The target is a secreted protein, or possibly one domain of it.

Target sequence: MTRALFVGGVVDNSEMDLDDMPPPMHYPANTGAGRPRYRLHQIGERADGSVAYAVYGAPELADEEIQRVAEERGYARRFCASPEVPR

Starting nanobody sequence: QWQLVESGGGLVQAGGSLRLSCTASGRISDSYDFGWYRQTAGNEREWVAYIFGDGGTLYADSVKGRFTISRDNAKNTVYLQMNSLKPEDTAVYYCAAYDYDDDSDDDSLEANSWGQGTPVTVSS

Structure prediction before any mutation:
Amino acid sequence: MTRALFVGGVVDNSEMDLDDMPPPMHYPANTGAGRPRYRLHQIGERADGSVAYAVYGAPELADEEIQRVAEERGYARRFCASPEVPR
Amino acid sequence: QWQLVESGGGLVQAGGSLRLSCTASGRISDSYDFGWYRQTAGNEREWVAYIFGDGGTLYADSVKGRFTISRDNAKNTVYLQMNSLKPEDTAVYYCAAYDYDDDSDDDSLEANSWGQGTPVTVSS
Repeated sequence: MTRALFVGGVVDNSEMDLDDMPPPMHYPANTGAGRPRYRLHQIGERADGSVAYAVYGAPELADEEIQRVAEERGYARRFCASPEVPR
Repeated sequence: QWQLVESGGGLVQAGGSLRLSCTASGRISDSYDFGWYRQTAGNEREWVAYIFGDGGTLYADSVKGRFTISRDNAKNTVYLQMNSLKPEDTAVYYCAAYDYDDDSDDDSLEANSWGQGTPVTVSS
């Protein structure tokens, strides 16, 4: 089970569970619902290679700022995972 | 010319329930997200709940498990079901619409992104 973590925008610092694997590149994943609200910035991988979390950033935030917020909030430590760039 | 009208507020005893409605004057589609906020005197508006166009929902920690946001696009209405109400839930509740339609900056859909509010009082 992968946890979505939101950075920036209206729902900043919110969380929800994702059922899908791999995490979608945007949230919501569905095309045809207008512009993407959030984009996948990074994933947190556990030592066994499974994905613990996915960080979704508001489109107006620079990648560097999303990274800094995720580090400040301690996501990697909280989930015992290492941040990776999504593919 | 989008307008949002909230209703369903009132006086309720702690432990009680209320269902708020937010009716939009324009077309609701999957390109619109909606949120509920609340505000007490002297404070900034506090986000309460959010619903994405695809139906995904998020909640502030203070209301998780007690409040449920939903939408009915056929009725142009967004709802907030509030259960197990507490005195600290007392506030004016506001509905907001977020337009994510493609190329919407050529569009007048941003005319009014907030309703006028519906007061909720929870007595002990």

All structures, and all verdicts on whether a change helps binding, are computed rather than measured.

The first variant makes the changes F52Y and Y100D in the nanobody. F52, in CDR2, lies against target Y27, P28 and R37, while Y100, in CDR3, rests on target R35 and R37 and pairs backbones with R35. The variant is far inferior by the score, so the starting nanobody remains the working design. No reliable complex emerges, perhaps because aspartate cannot cover the arginines as a ring does.

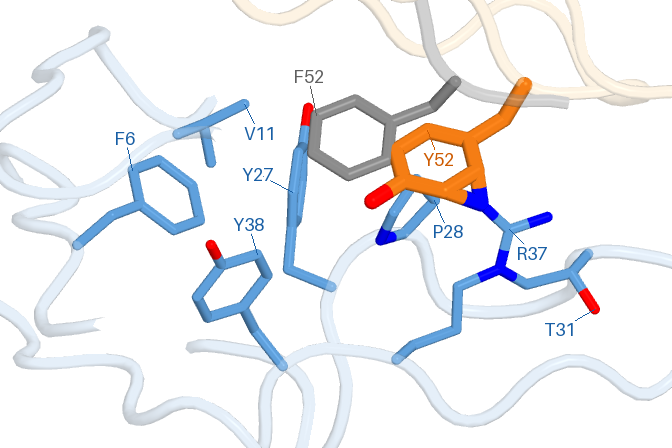
F52Y near target Y27, P28 and R37, with the old side chain gray, the new one orange and target residues blue. Each close-up shows one of several predicted models, with close polar atoms joined by dashes; the discussion ignores those that don't recur across predictions.

F52W enlarges the same CDR2 ring, and L58V shortens a leucine that touches target F6, V11, S14 and M16. Together they are expected to reduce affinity. W52 reaches target F6, V11 and Y38 but leaves R37, and V58 loses F6. Binder D30 and D33 also lose contacts with target R37, suggesting that the new packing unsettles CDR1.

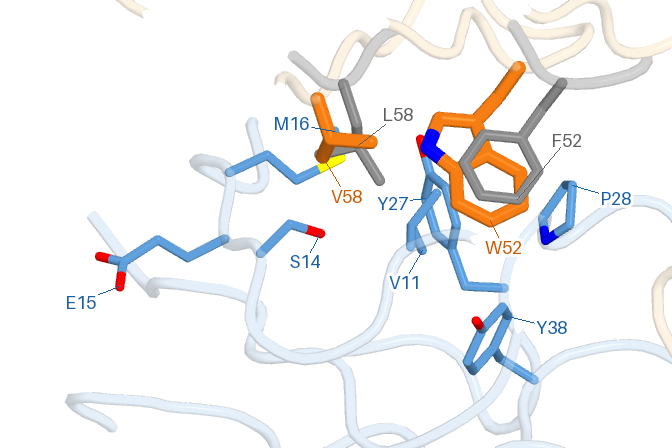
F52W and L58V with target V11, S14, M16, Y27 and P28.

D33I, G53W and D54F replace a salt bridge to target R37, a glycine grazing that arginine, and an aspartate against target P28. A large drop in affinity is predicted. The binding geometry becomes uncertain, plausibly through lost charge pairing and added bulk.

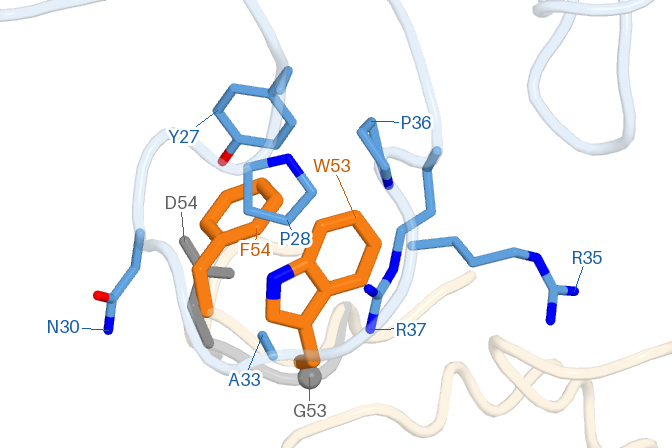
D54F and G53W, laid onto the earlier design's pose, near target Y27, P28 and R37.

Y100R exchanges the ring on target R35 and R37, alongside T57A, at the edge of target M16, and L109G, where there is no lasting contact. By the score this variant is far inferior. It cannot be placed with confidence, though repulsion between arginines is a reasonable suspect.

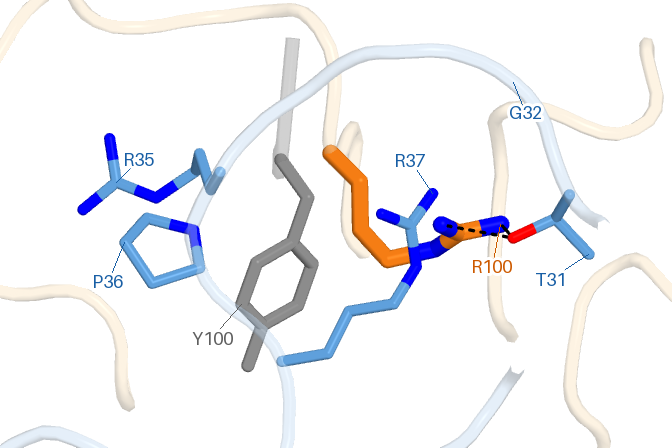
Y100R beside target R35, P36 and R37.

Another variant combines F52W with D30I, D54L and D102L. D30 hydrogen-bonds through its backbone to target R37, D54 shares target P28 with F52, and D102 bonds to the backbone of target R35. The set is expected to reduce affinity sharply and yields no dependable structure. Since W52 allowed a defined complex earlier, the hydrophobic replacements for aspartate may contribute.

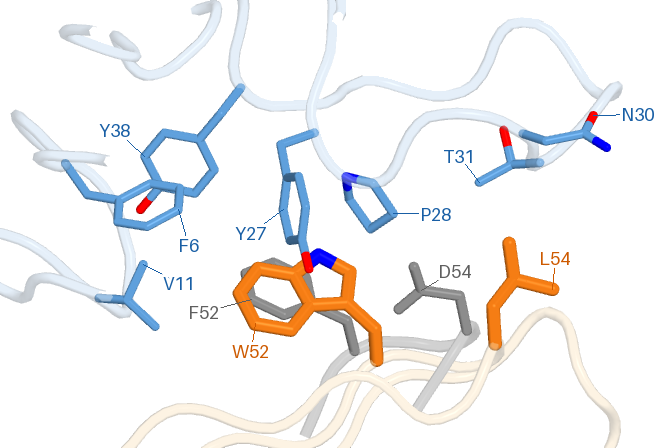
F52W and D54L near target F6, Y27 and P28.

D30P and D54P put prolines at the contacts with target A33, R37 and P28, while Y50D replaces a CDR2 ring covering target V10 and V11. The result is far inferior by the score, with no trustworthy arrangement. Prolines may distort the loops, and a carboxylate is a poor partner for valines.

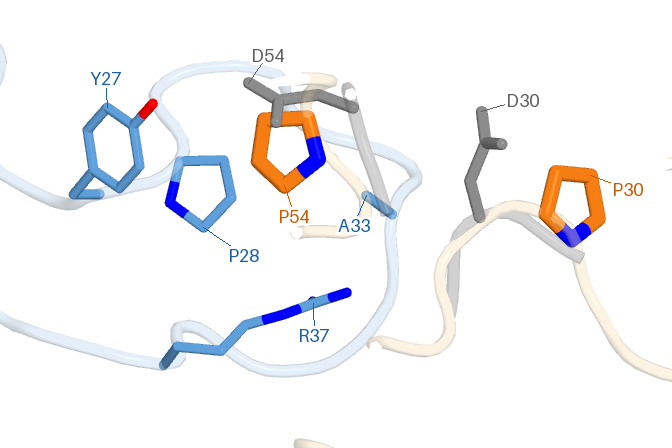
D54P and D30P, laid onto the earlier design's pose, with target P28, A33 and R37.

Y32Q, F52M and Y98H alter a tyrosine skimming target R37, the ring on target Y27, P28 and R37, and a tyrosine on target V10. Predicted affinity falls. Q32 and H98 keep their partners, but M52 trades target R37 for Y38, and binder D102 loses its bond to target R35. Flexible methionine may fill this site less well than phenylalanine.

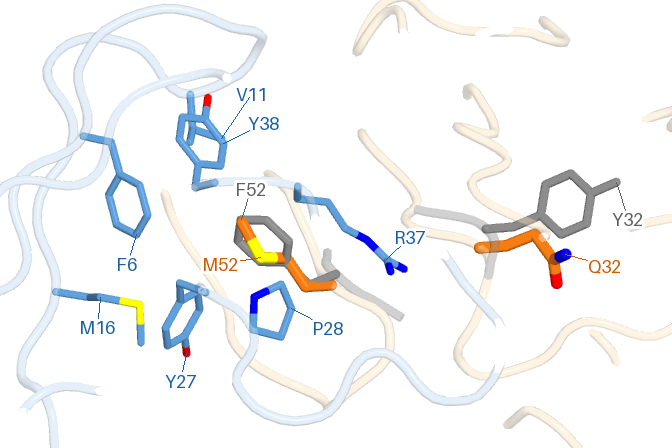
F52M and Y32Q with target Y27, P28, R37 and Y38.

D30S changes the CDR1 residue on target A33 and R37, and L58T replaces the leucine on target F6, V11, S14 and M16. This pair is superior by the score and becomes the working design. S30 preserves the old contacts, while T58 gives up some packing but hydrogen-bonds to target S14 and the backbone of E15. Binder W47, F52 and D54 gain contacts with target S14, F6 and Y27, respectively. Threonine's hydroxyl, which the similarly shaped valine lacks, probably suits this strand, although neither change is tested alone.

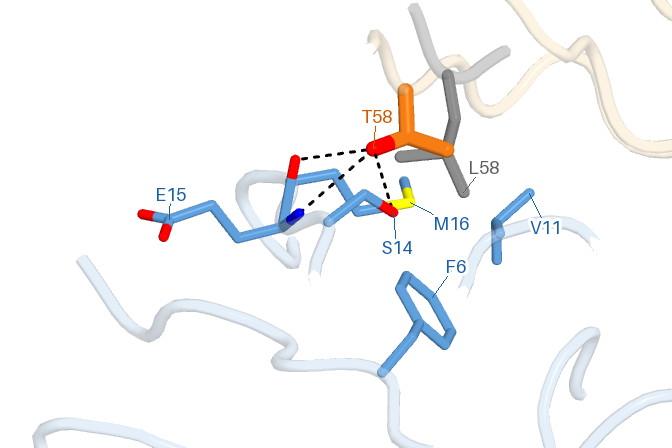
L58T against target V11, S14, E15 and M16.

S30Q, F52I and L109K come next. S30 meets target A33 and R37, F52 now nestles among target F6, Y27, P28, R37 and Y38, and L109 only brushes target V10 and E60. The changes are expected to reduce affinity greatly. No clear binding mode results, possibly because branched isoleucine cannot reproduce the ring's broad contact.

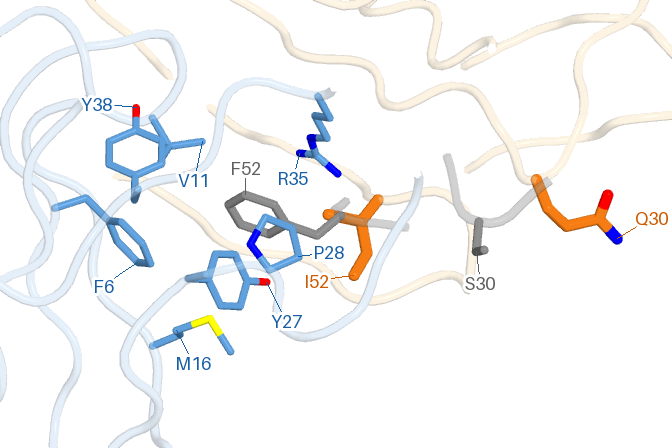
F52I and S30Q with target F6, Y27, P28 and R35.

S31D, Y98M, D102N and D106E affect a light touch on target A33, G34 and R37, the packing on V10, a bond to the R35 backbone, and a marginal R35 contact. The score rates the variant far inferior. D31, M98 and E106 make no sustained contact, N102 only grazes target R35, and binder S30 and D101 lose backbone hydrogen bonds. Both CDR1 and CDR3 appear to loosen.

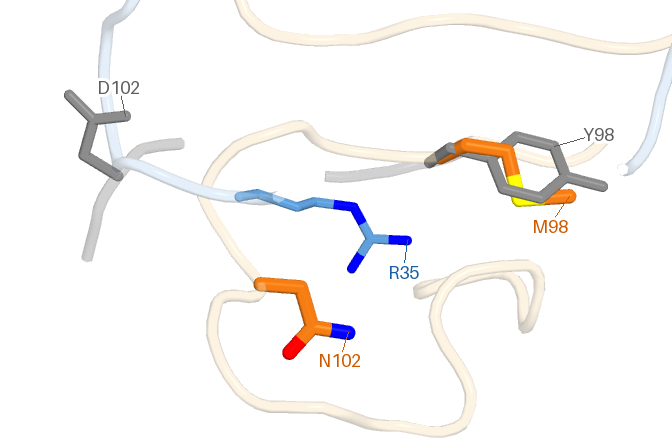
D102N and Y98M near target R35, with the old binder laid onto the new pose.

Y59F removes a hydroxyl from a residue just reaching target S14, and Y98L replaces the ring on target V10. The expected effect is reduced affinity. F59 behaves as before, but L98 moves to target R37, while binder S30 and D101 lose their bonds to the target arginines. A ring at 98 may help keep CDR3 seated on V10.

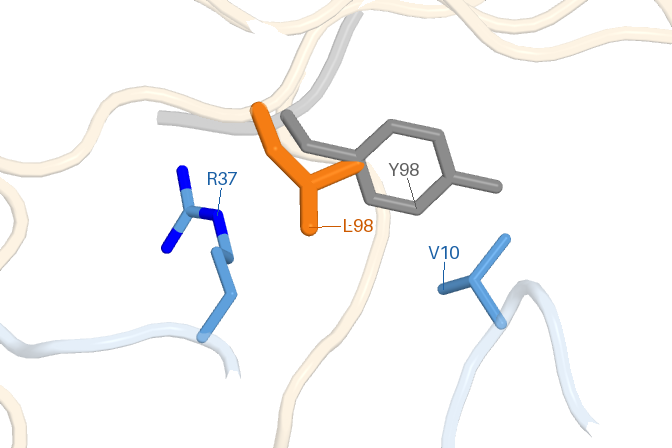
Y98L with target V10 and R37.

S30D restores aspartate beside target A33 and R37, Y100E replaces the tyrosine on target R35 and R37, and N112L alters a residue without a regular partner. This combination is far inferior by the score. D30 disengages, L112 stays uninvolved, and E100 lies against target P28 instead of the arginines. Opposite charge apparently does not substitute for tyrosine's packing.

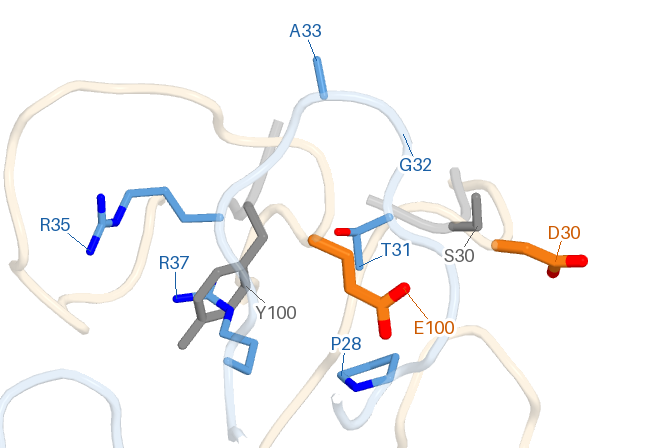
Y100E and S30D with target P28, A33, R35 and R37.

S30I, F52I, D54I and Y100S span all three CDRs, altering the contact with target A33, both rings on target R37, and the hydrogen bond to target Y27. Affinity is expected to fall steeply. The complex is too uncertain to interpret, but losing both rings is a likely burden.

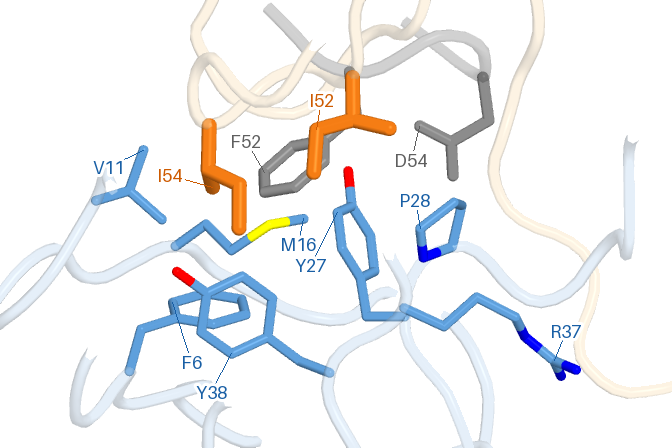
F52I and D54I near target Y27, P28, R37 and Y38.

T57A, D105S, D106T and S108G change peripheral residues: T57 grazes target M16, D106 and S108 graze target R35, and D105 has no consistent partner. They are expected to enhance affinity and enter the working design. T106 now bonds through its backbone to target R35, while the others remain peripheral. Fewer clustered negative charges and a flexible glycine may let CDR3 settle around that arginine.

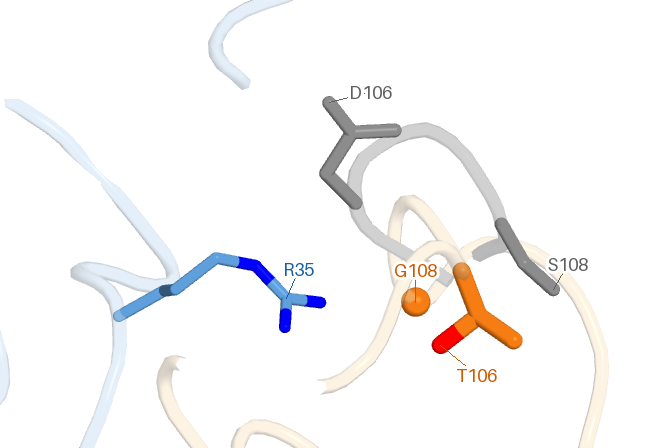
D106T and S108G beside target R35.

Y98W enlarges the ring on target V10, accompanied by L109R, at the fringe of target E60, and A111P, which alters a residue with no stable contact. Superior by the score, this variant becomes the working design. W98 keeps target V10, R109 still only skims E60, and P111 stays clear. Binder W47 gains packing on target V10 and binder S104 a bond to target R35, while binder D102 loses its contacts. The benefit may be indirect, as the contacts single out no change.

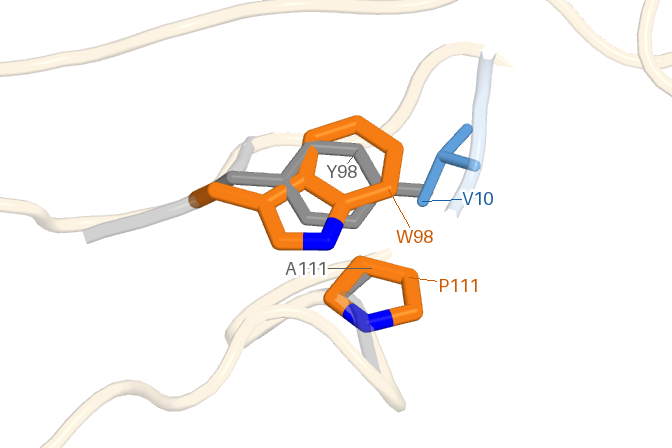
Y98W and A111P with target V10.

Y32L changes a slight contact with target R37, F52Y adds a hydroxyl to the ring amid target F6, Y27 and Y38, and Y100F removes one from the ring on the target arginines. A large loss of affinity is predicted, with no credible placement. The site around 52 may lack room for a hydroxyl, but both variants carrying Y52 also alter Y100.

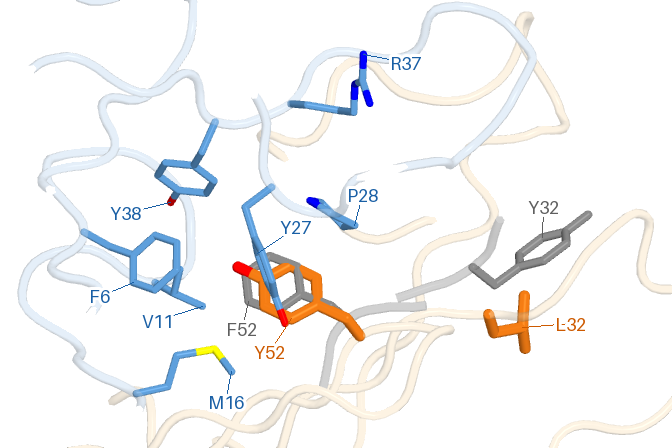
F52Y and Y32L with target F6, Y27, R37 and Y38.

S30T and S104T add methyl groups to serines, the former bonded to target G32 and R37 and the latter to target R35, while Y32A trims the ring near R37. The variant proves far inferior by the score. All three positions disengage, and binder Y100 loses its hold on target R35. Branching may crowd these small sites, or Y32 may support CDR1.

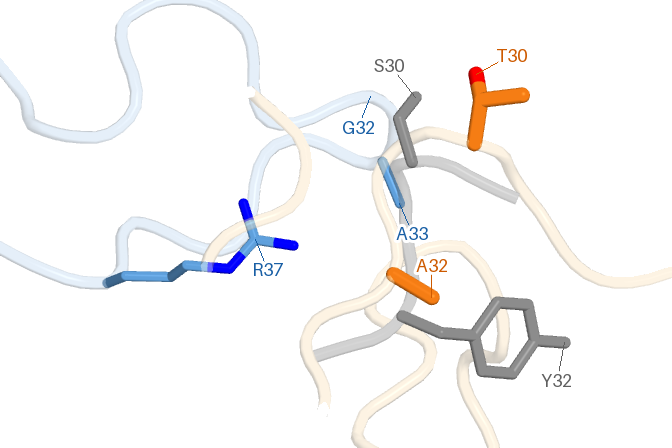
S30T and Y32A near target G32, A33 and R37.

The best design overall carries D30S, T57A, L58T, Y98W, D105S, D106T, S108G, L109R and A111P. It is far superior to the start by the score, and its interface is predicted with confidence.

Final sequence: QWQLVESGGGLVQAGGSLRLSCTASGRISSSYDFGWYRQTAGNEREWVAYIFGDGGATYADSVKGRFTISRDNAKNTVYLQMNSLKPEDTAVYYCAAWDYDDDSSTDGREPNSWGQGTPVTVSS

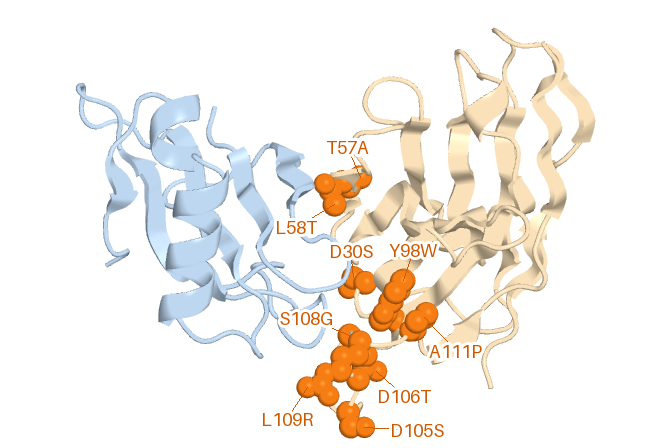
The final complex, with the target pale blue, the binder pale orange and side chains that differ from the start as orange spheres.

The predictions favor a binder that covers the target's nonpolar surface with aromatic rings: W47, Y50 and W98 around target V10 and V11, and phenylalanine at 52 among target F6, Y27, P28, R37 and Y38. Around these they favor small polar side chains, with T58 bonding to target S14 and E15, D54 to target Y27, and S30 to target G32 and R37. Target R37 also takes a salt bridge from binder D33 and packing from Y100, while target R35 is held largely by the CDR3 backbone at 100, 101, 104 and 106.

They disfavor replacing F52 or Y100, removing the ring at 98, and putting bulky hydrophobic residues or proline at 30 and 54. Because every variant combines changes, these preferences are inferences from recurring patterns.